The target is a DUF2794 domain-containing protein from Pseudomonadota.

Target sequence: MSESETPQSQQAGGVIAFPSPAKTPTVTFDRRELAELLNLYGRMVALGEWRDYAIDFLKDKAQFSVYRRSSEVPLYRFVKDPALAKRQGAYSVVAATGLVLKRGPDLSRVLRVVDKRLSVVS

Starting minibinder sequence: NEEEEEEEERKEKYLEFLILFLMFIKKYADENGIPFNIQMPGPEFLKIINADSEEEFQKEMKKFGEEVYKKLGLDDNDNLWDLFEEELKKEQ

Predicted structure:
Amino acid sequence: MSESETPQSQQAGGVIAFPSPAKTPTVTFDRRELAELLNLYGRMVALGEWRDYAIDFLKDKAQFSVYRRSSEVPLYRFVKDPALAKRQGAYSVVAATGLVLKRGPDLSRVLRVVDKRLSVVS
Amino acid sequence: NEEEEEEEERKEKYLEFLILFLMFIKKYADENGIPFNIQMPGPEFLKIINADSEEEFQKEMKKFGEEVYKKLGLDDNDNLWDLFEEELKKEQ
């Protein structure tokens, strides 16, 4: 049994209290990113298109999920994955089917793929 | 339009407060080893953002804060709102 010897020593049986799970860093949305996401959410809720959202901060990504109804599958997921920042860009929009609708380095541009306000006024 | 600009300024102020609260709650949960994800139904979100007065805004924010307390397994005695207010003073 080498569980106590793994590189993930946070599971190891030490004498002193193990670090809590909350000390494991997660990917988060910053103030600007949250403002963009919540502004879009508010507009789409007011239009009757979206009903609920959930935010998840995970080890490798942050995601903002929007739902038309309380269902098992989000209508869209807006994902921030910093590992992709130097490739196709950290931000993406994923449809309920799992299809990536848009990816890029600019959250505002990526969000345009679902933002109905841009088709009317600006 | 001047009416819509005043309304948008109010909404921006309330949205900023909500964002700061969400960021604080995430920080608090991390520091205390509590798993947390944030969820808010659209109707409740609109009540906060479209509040007509500071009194209505505070009422709806308090409702949201109580839901957050339940998800974190906390009660009012943990003084989460007091800690948030202290954090806001430091950001001034």

All structures and outcomes here are computed by a prediction model, not measured, and real binding may differ.

## Design 1: F45N

Binder F45, in the second helix, rests against target L38, Y41 and G42. True or false: the F45N variant is predicted to bind less tightly than the parent sequence, here the starting design.

Result: True, by a wide margin. The model cannot place this binder on the target with confidence. A small, polar amide probably cannot replace the broad ring lying against the target's helix. F45 stays.

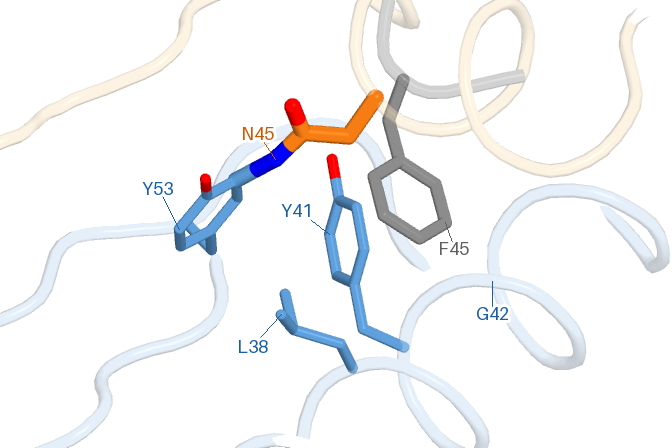
F45N beside target L38, Y41, G42 and Y53, with the old side chain gray, the new one orange and target residues blue. Each close-up shows one of several predicted models, with close polar atoms joined by dashes; the discussion ignores those that don't recur across predictions.

## Design 2: G33Q

Binder G33 sits in a loop and only grazes target A22. Is predicted complex formation favoured or disfavoured by G33Q?

Result: Neither; it is about the same. Glutamine also just brushes target A22, which suggests a position too peripheral to matter. The edit is dropped.

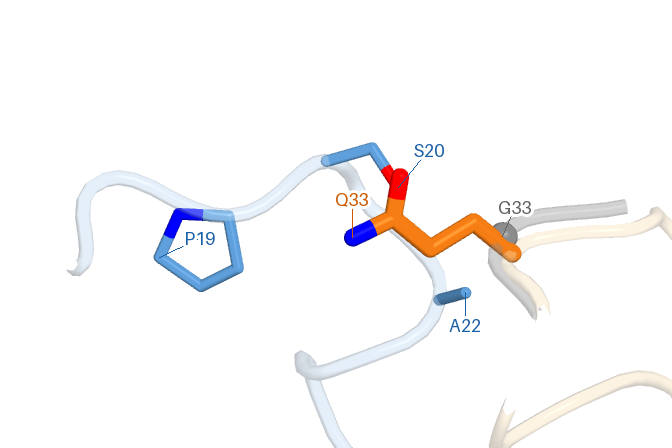
G33Q with target P19, S20 and A22.

## Design 3: P41S

Binder P41 ends the strand, in faint contact with target Y41, R51 and D52. Is the P41S variant worth pursuing for predicted binding?

Result: Yes, it is expected to bind better. Serine makes the same faint contacts, and binder M40 loses a backbone hydrogen bond to target Y41, so the contacts do not explain the gain. Removing proline's ring may let the backbone settle more comfortably. P41S joins the parent sequence.

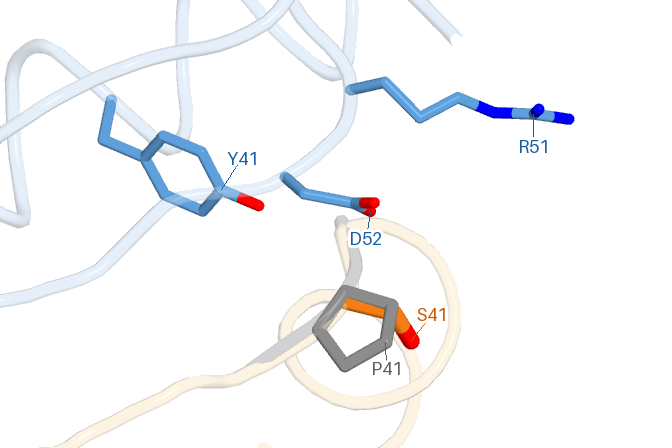
P41S with target Y41, R51 and D52.

## Design 4: G42P

Binder G42, at the start of the second helix, hydrogen-bonds through its backbone to target Y41 and to the backbone of target R51. Predicted gain, loss or no change from G42P?

Result: A large loss, with no reliable placement on the target. Proline has no backbone NH to donate, and its ring adds bulk at a point of close approach; either could disrupt the bonding. G42 stays.

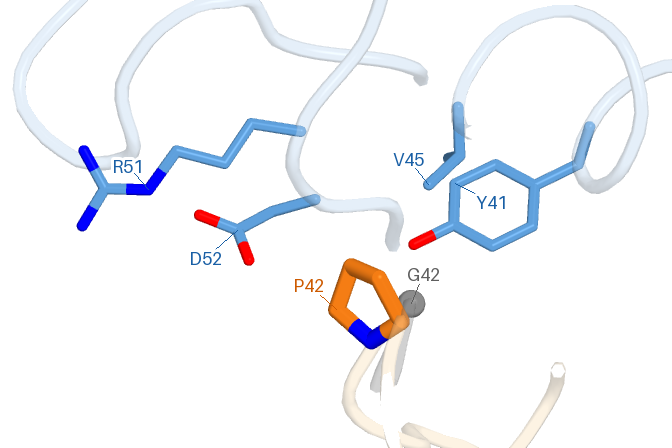
G42P with target Y41, V45, R51 and D52.

## Design 5: M40Q

Binder M40, in the strand, pairs backbone to backbone with target Y53 and lies against that residue. Rate M40Q for predicted binding: helps, hurts, or neutral?

Result: It helps greatly. Glutamine keeps the pairing and packing and adds a hydrogen bond to target Y53. Similar to methionine in length, it probably fills the same space while its neutral amide supplies a polar partner. Other contacts shift too: binder F36 settles against target I55 and F57, binder I38 stops packing against them, and binder M23 leaves target L34. M40Q is carried forward.

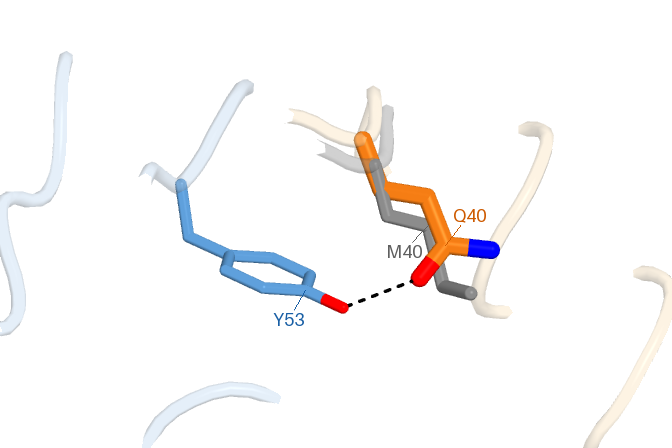
M40Q with target Y53.

## Design 6: L22I

Binder L22, in the first helix, lightly brushes target L38, Y53 and I55. Can L22I be regarded as beneficial for modelled engagement of the target?

Result: Yes, it is beneficial. Isoleucine makes a firm contact with target I55. It is as large and as hydrophobic as leucine but branches nearer the backbone, so the gain likely comes from a better-fitting shape. L22I enters the parent sequence.

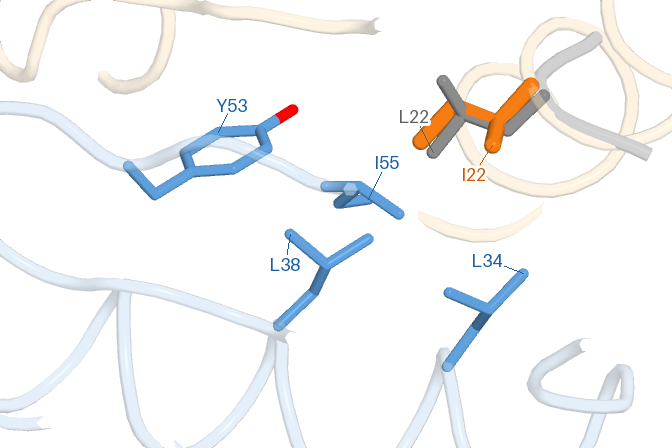
L22I with target L34, L38, Y53 and I55.

## Design 7: E12Q

Binder E12, in the first helix, has no lasting contact with the target. True or false: the E12Q variant is expected to bind less tightly than the parent sequence.

Result: False; predicted binding is roughly equal. Glutamine forms a hydrogen bond to target N39, but a bond at the rim may do little more than replace one to water. E12 is retained.

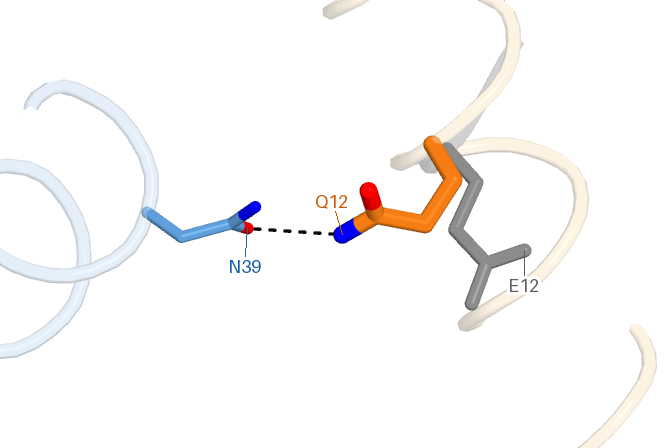
E12Q with target N39.

## Design 8: L15I

Binder L15, in the first helix, leans on target L38. Does the model favour or disfavour complex formation with L15I?

Result: Neither. Isoleucine rests on target N39 instead. Binder L46 gains contact with target A46, while binder F45 loses contact with target L38. These exchanges seem to cancel, and the edit is set aside.

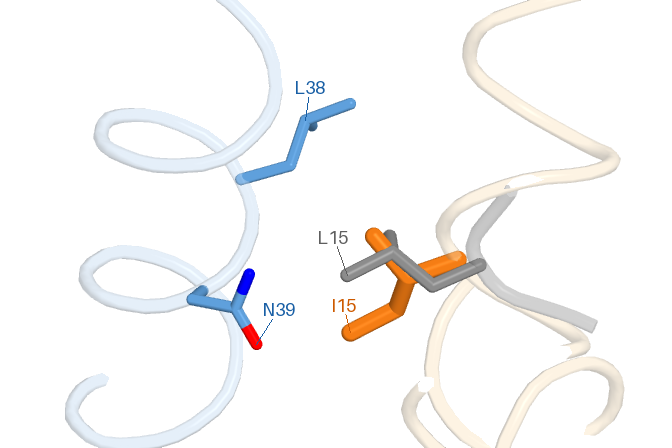
L15I with target L38 and N39.

## Design 9: M23L

Binder M23, in the first helix, lies against target R31. Is the M23L variant worth pursuing for predicted binding?

Result: Not for binding, which is expected to be about the same. Leucine reaches target L34 as well as R31, and binder L20 also meets target R31. Either hydrophobic side chain probably covers this patch well enough. M23 remains.

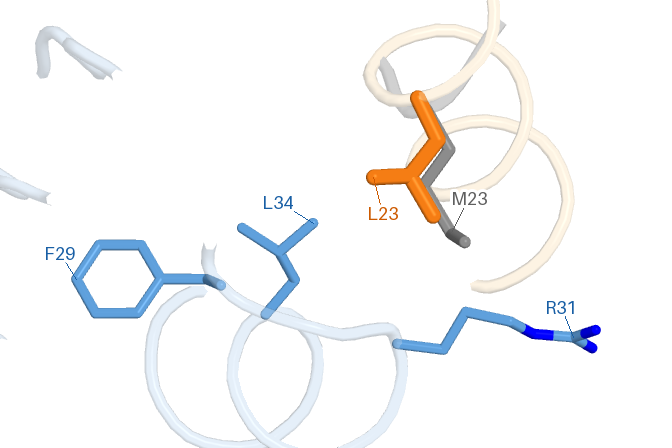
M23L with target F29, R31 and L34.

## Design 10: G33S

In the current parent sequence, binder loop residue G33 makes no consistent target contact. Computed gain, loss or no change from G33S?

Result: Essentially no change. Serine merely skims target K23. As with glutamine, the side chain appears too far out to contribute, and G33 stays.

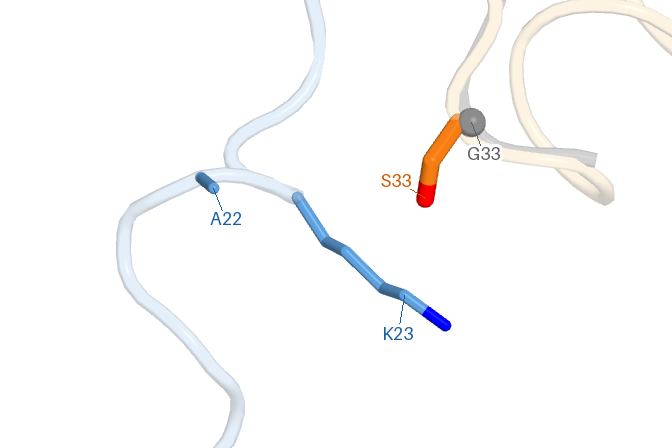
G33S with target A22 and K23.

## Design 11: Q39Y

Binder Q39, in the strand, sits against target A54. Rate Q39Y for expected binding: helps, hurts, or neutral?

Result: Neutral. Tyrosine packs against target D52 instead and hydrogen-bonds to it. Binder N37 gains a hydrogen bond to the backbone of target I55, and binder I38 meets target Y53, but binder F45 loses target L38. The ring seems to rearrange the interface without improving it, and is not kept.

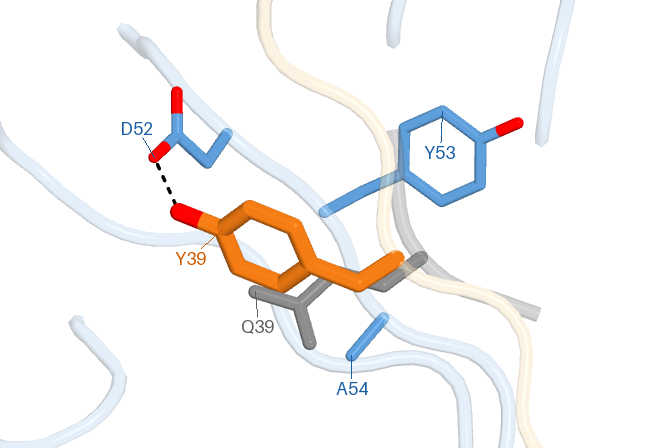
Q39Y with target D52, Y53 and A54.

## Design 12: N37H

Binder N37, in the loop just before the strand, hydrogen-bonds to target D56. Can N37H be regarded as beneficial for predicted engagement of the target?

Result: No, it is inconsequential. Histidine keeps the bond, and binder Q39 gains one to target D52. Both asparagine and histidine can donate to a carboxylate, which may make them interchangeable here. N37 is retained.

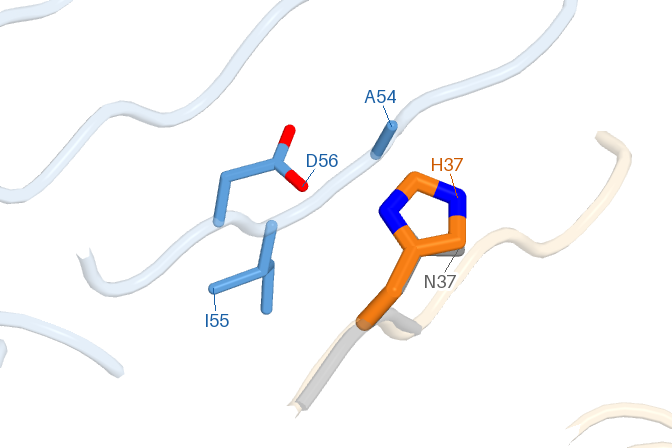
N37H with target A54, I55 and D56.

## Design 13: E16Q

Binder E16, in the first helix, forms a salt bridge with target R31. True or false: the E16Q variant is modelled to bind less tightly than the parent sequence.

Result: False; the predictions are about level. Glutamine hydrogen-bonds to target R31, and binder L20 comes to rest on the same arginine. A neutral partner apparently serves as well as a charged one. The edit is dropped.

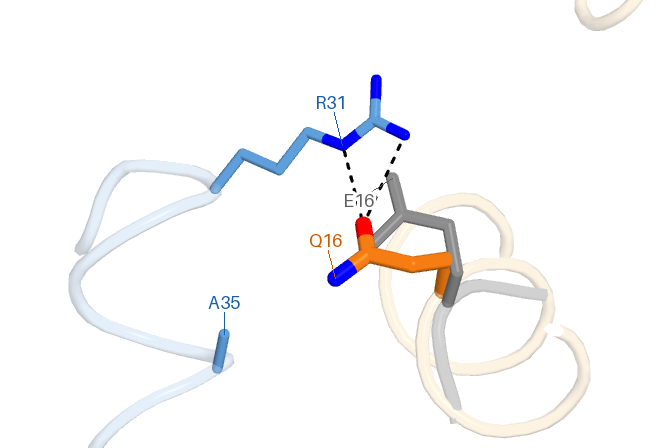
E16Q with target R31 and A35.

## Design 14: F45L

Binder F45 still covers target L38, Y41 and G42. Is predicted complex formation favoured or disfavoured by F45L?

Result: Strongly disfavoured. Leucine reaches only target Y41. Together with F45N, this suggests that hydrophobicity alone is insufficient: target G42 has no side chain and leaves a shallow surface that a large, flat ring can cover. F45 stays.

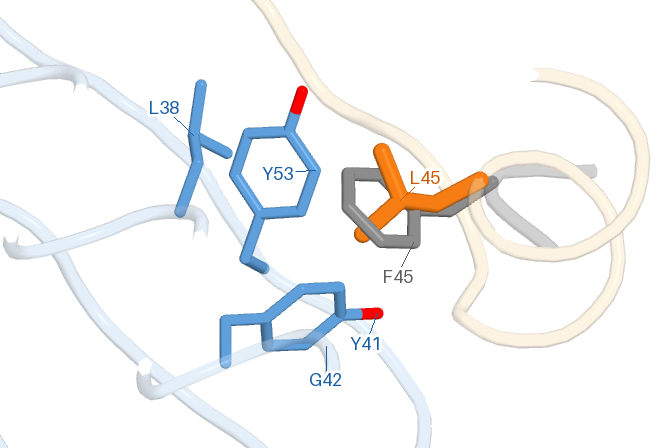
F45L with target L38, Y41, G42 and Y53.

## Design 15: K26A

Binder K26, in the first helix, hydrogen-bonds to target T26 and lies against target F57. Is the K26A variant worth pursuing for predicted binding?

Result: Not for binding; the prediction hardly moves. Alanine loses the hydrogen bond but still touches target F57, so lysine's long reach and charge probably add little. The parent sequence keeps K26.

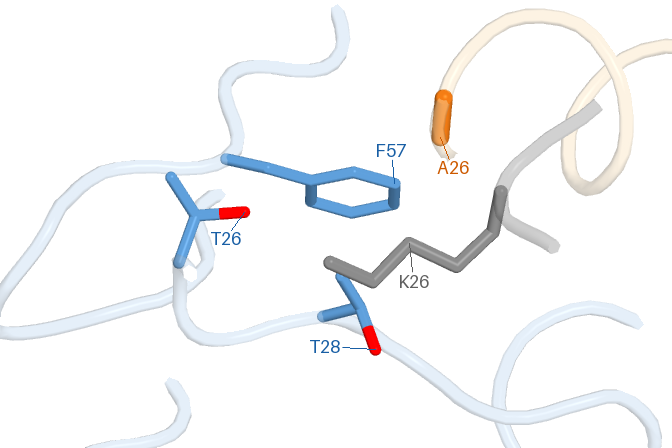
K26A with target T26, T28 and F57.

## Design 16: Q40K

Binder Q40 meets target Y53 through backbone pairing, packing and a further hydrogen bond. Predicted gain, loss or no change from Q40K?

Result: A large loss. Only the backbone pairing survives at this position, and new contact between binder F45 and target Y53 does not compensate. Lysine's charge is probably costly in a sheltered spot that accepts methionine and prefers glutamine. Q40 stays.

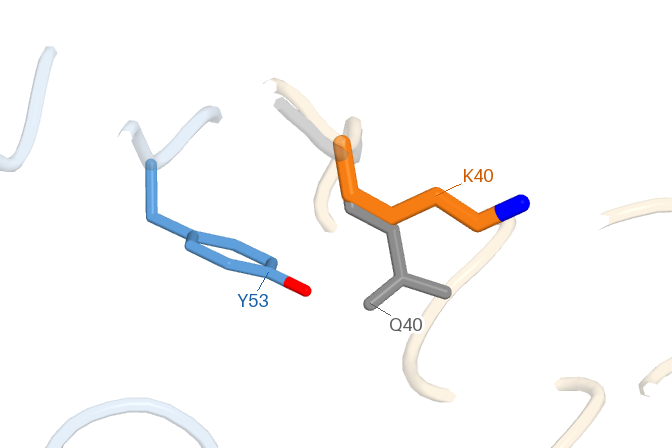
Q40K with target Y53.

## What the target wants

The best design carries P41S, M40Q and L22I. It is predicted to bind far better than the starting design, with a confidently modelled interface.

Final sequence: NEEEEEEEERKEKYLEFLILFIMFIKKYADENGIPFNIQQSGPEFLKIINADSEEEFQKEMKKFGEEVYKKLGLDDNDNLWDLFEEELKKEQ

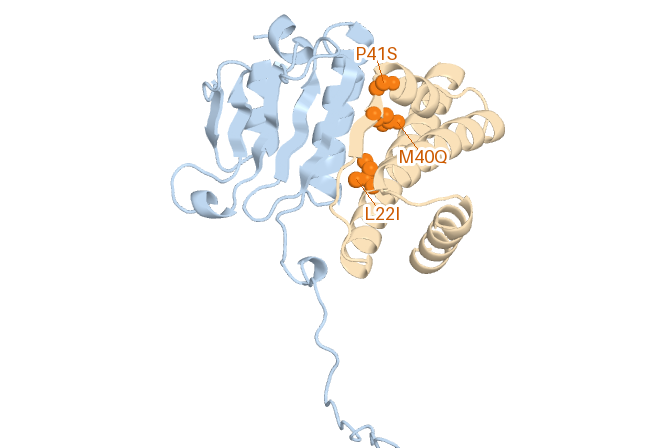
The whole final complex, with the target pale blue, the binder pale orange and side chains that differ from the start as orange spheres.

The predictions favour a binder that pairs with the target's strand while covering the neighbouring helix. Binder I38, Q40 and G42 make backbone bonds to target I55, Y53 and R51, respectively. Binder position 40 does best with glutamine's neutral amide, position 41 prefers serine to proline, and position 42 is best left as glycine.

On the target's helix, the predictions favour a large aromatic ring at binder position 45, over target L38, Y41 and G42. Binder L15, I19 and L46 extend the hydrophobic cover, although I19 and L46 are untested. Against target I55, isoleucine is preferred to leucine at binder position 22, with binder F36 packing alongside.

The edits tried at binder positions 12, 15, 16, 23, 26, 33, 37 and 39 make little predicted difference, even when they add hydrogen bonds. The changes the model disfavours are lysine at binder position 40, proline at 42, and a smaller side chain, whether polar or hydrophobic, at 45.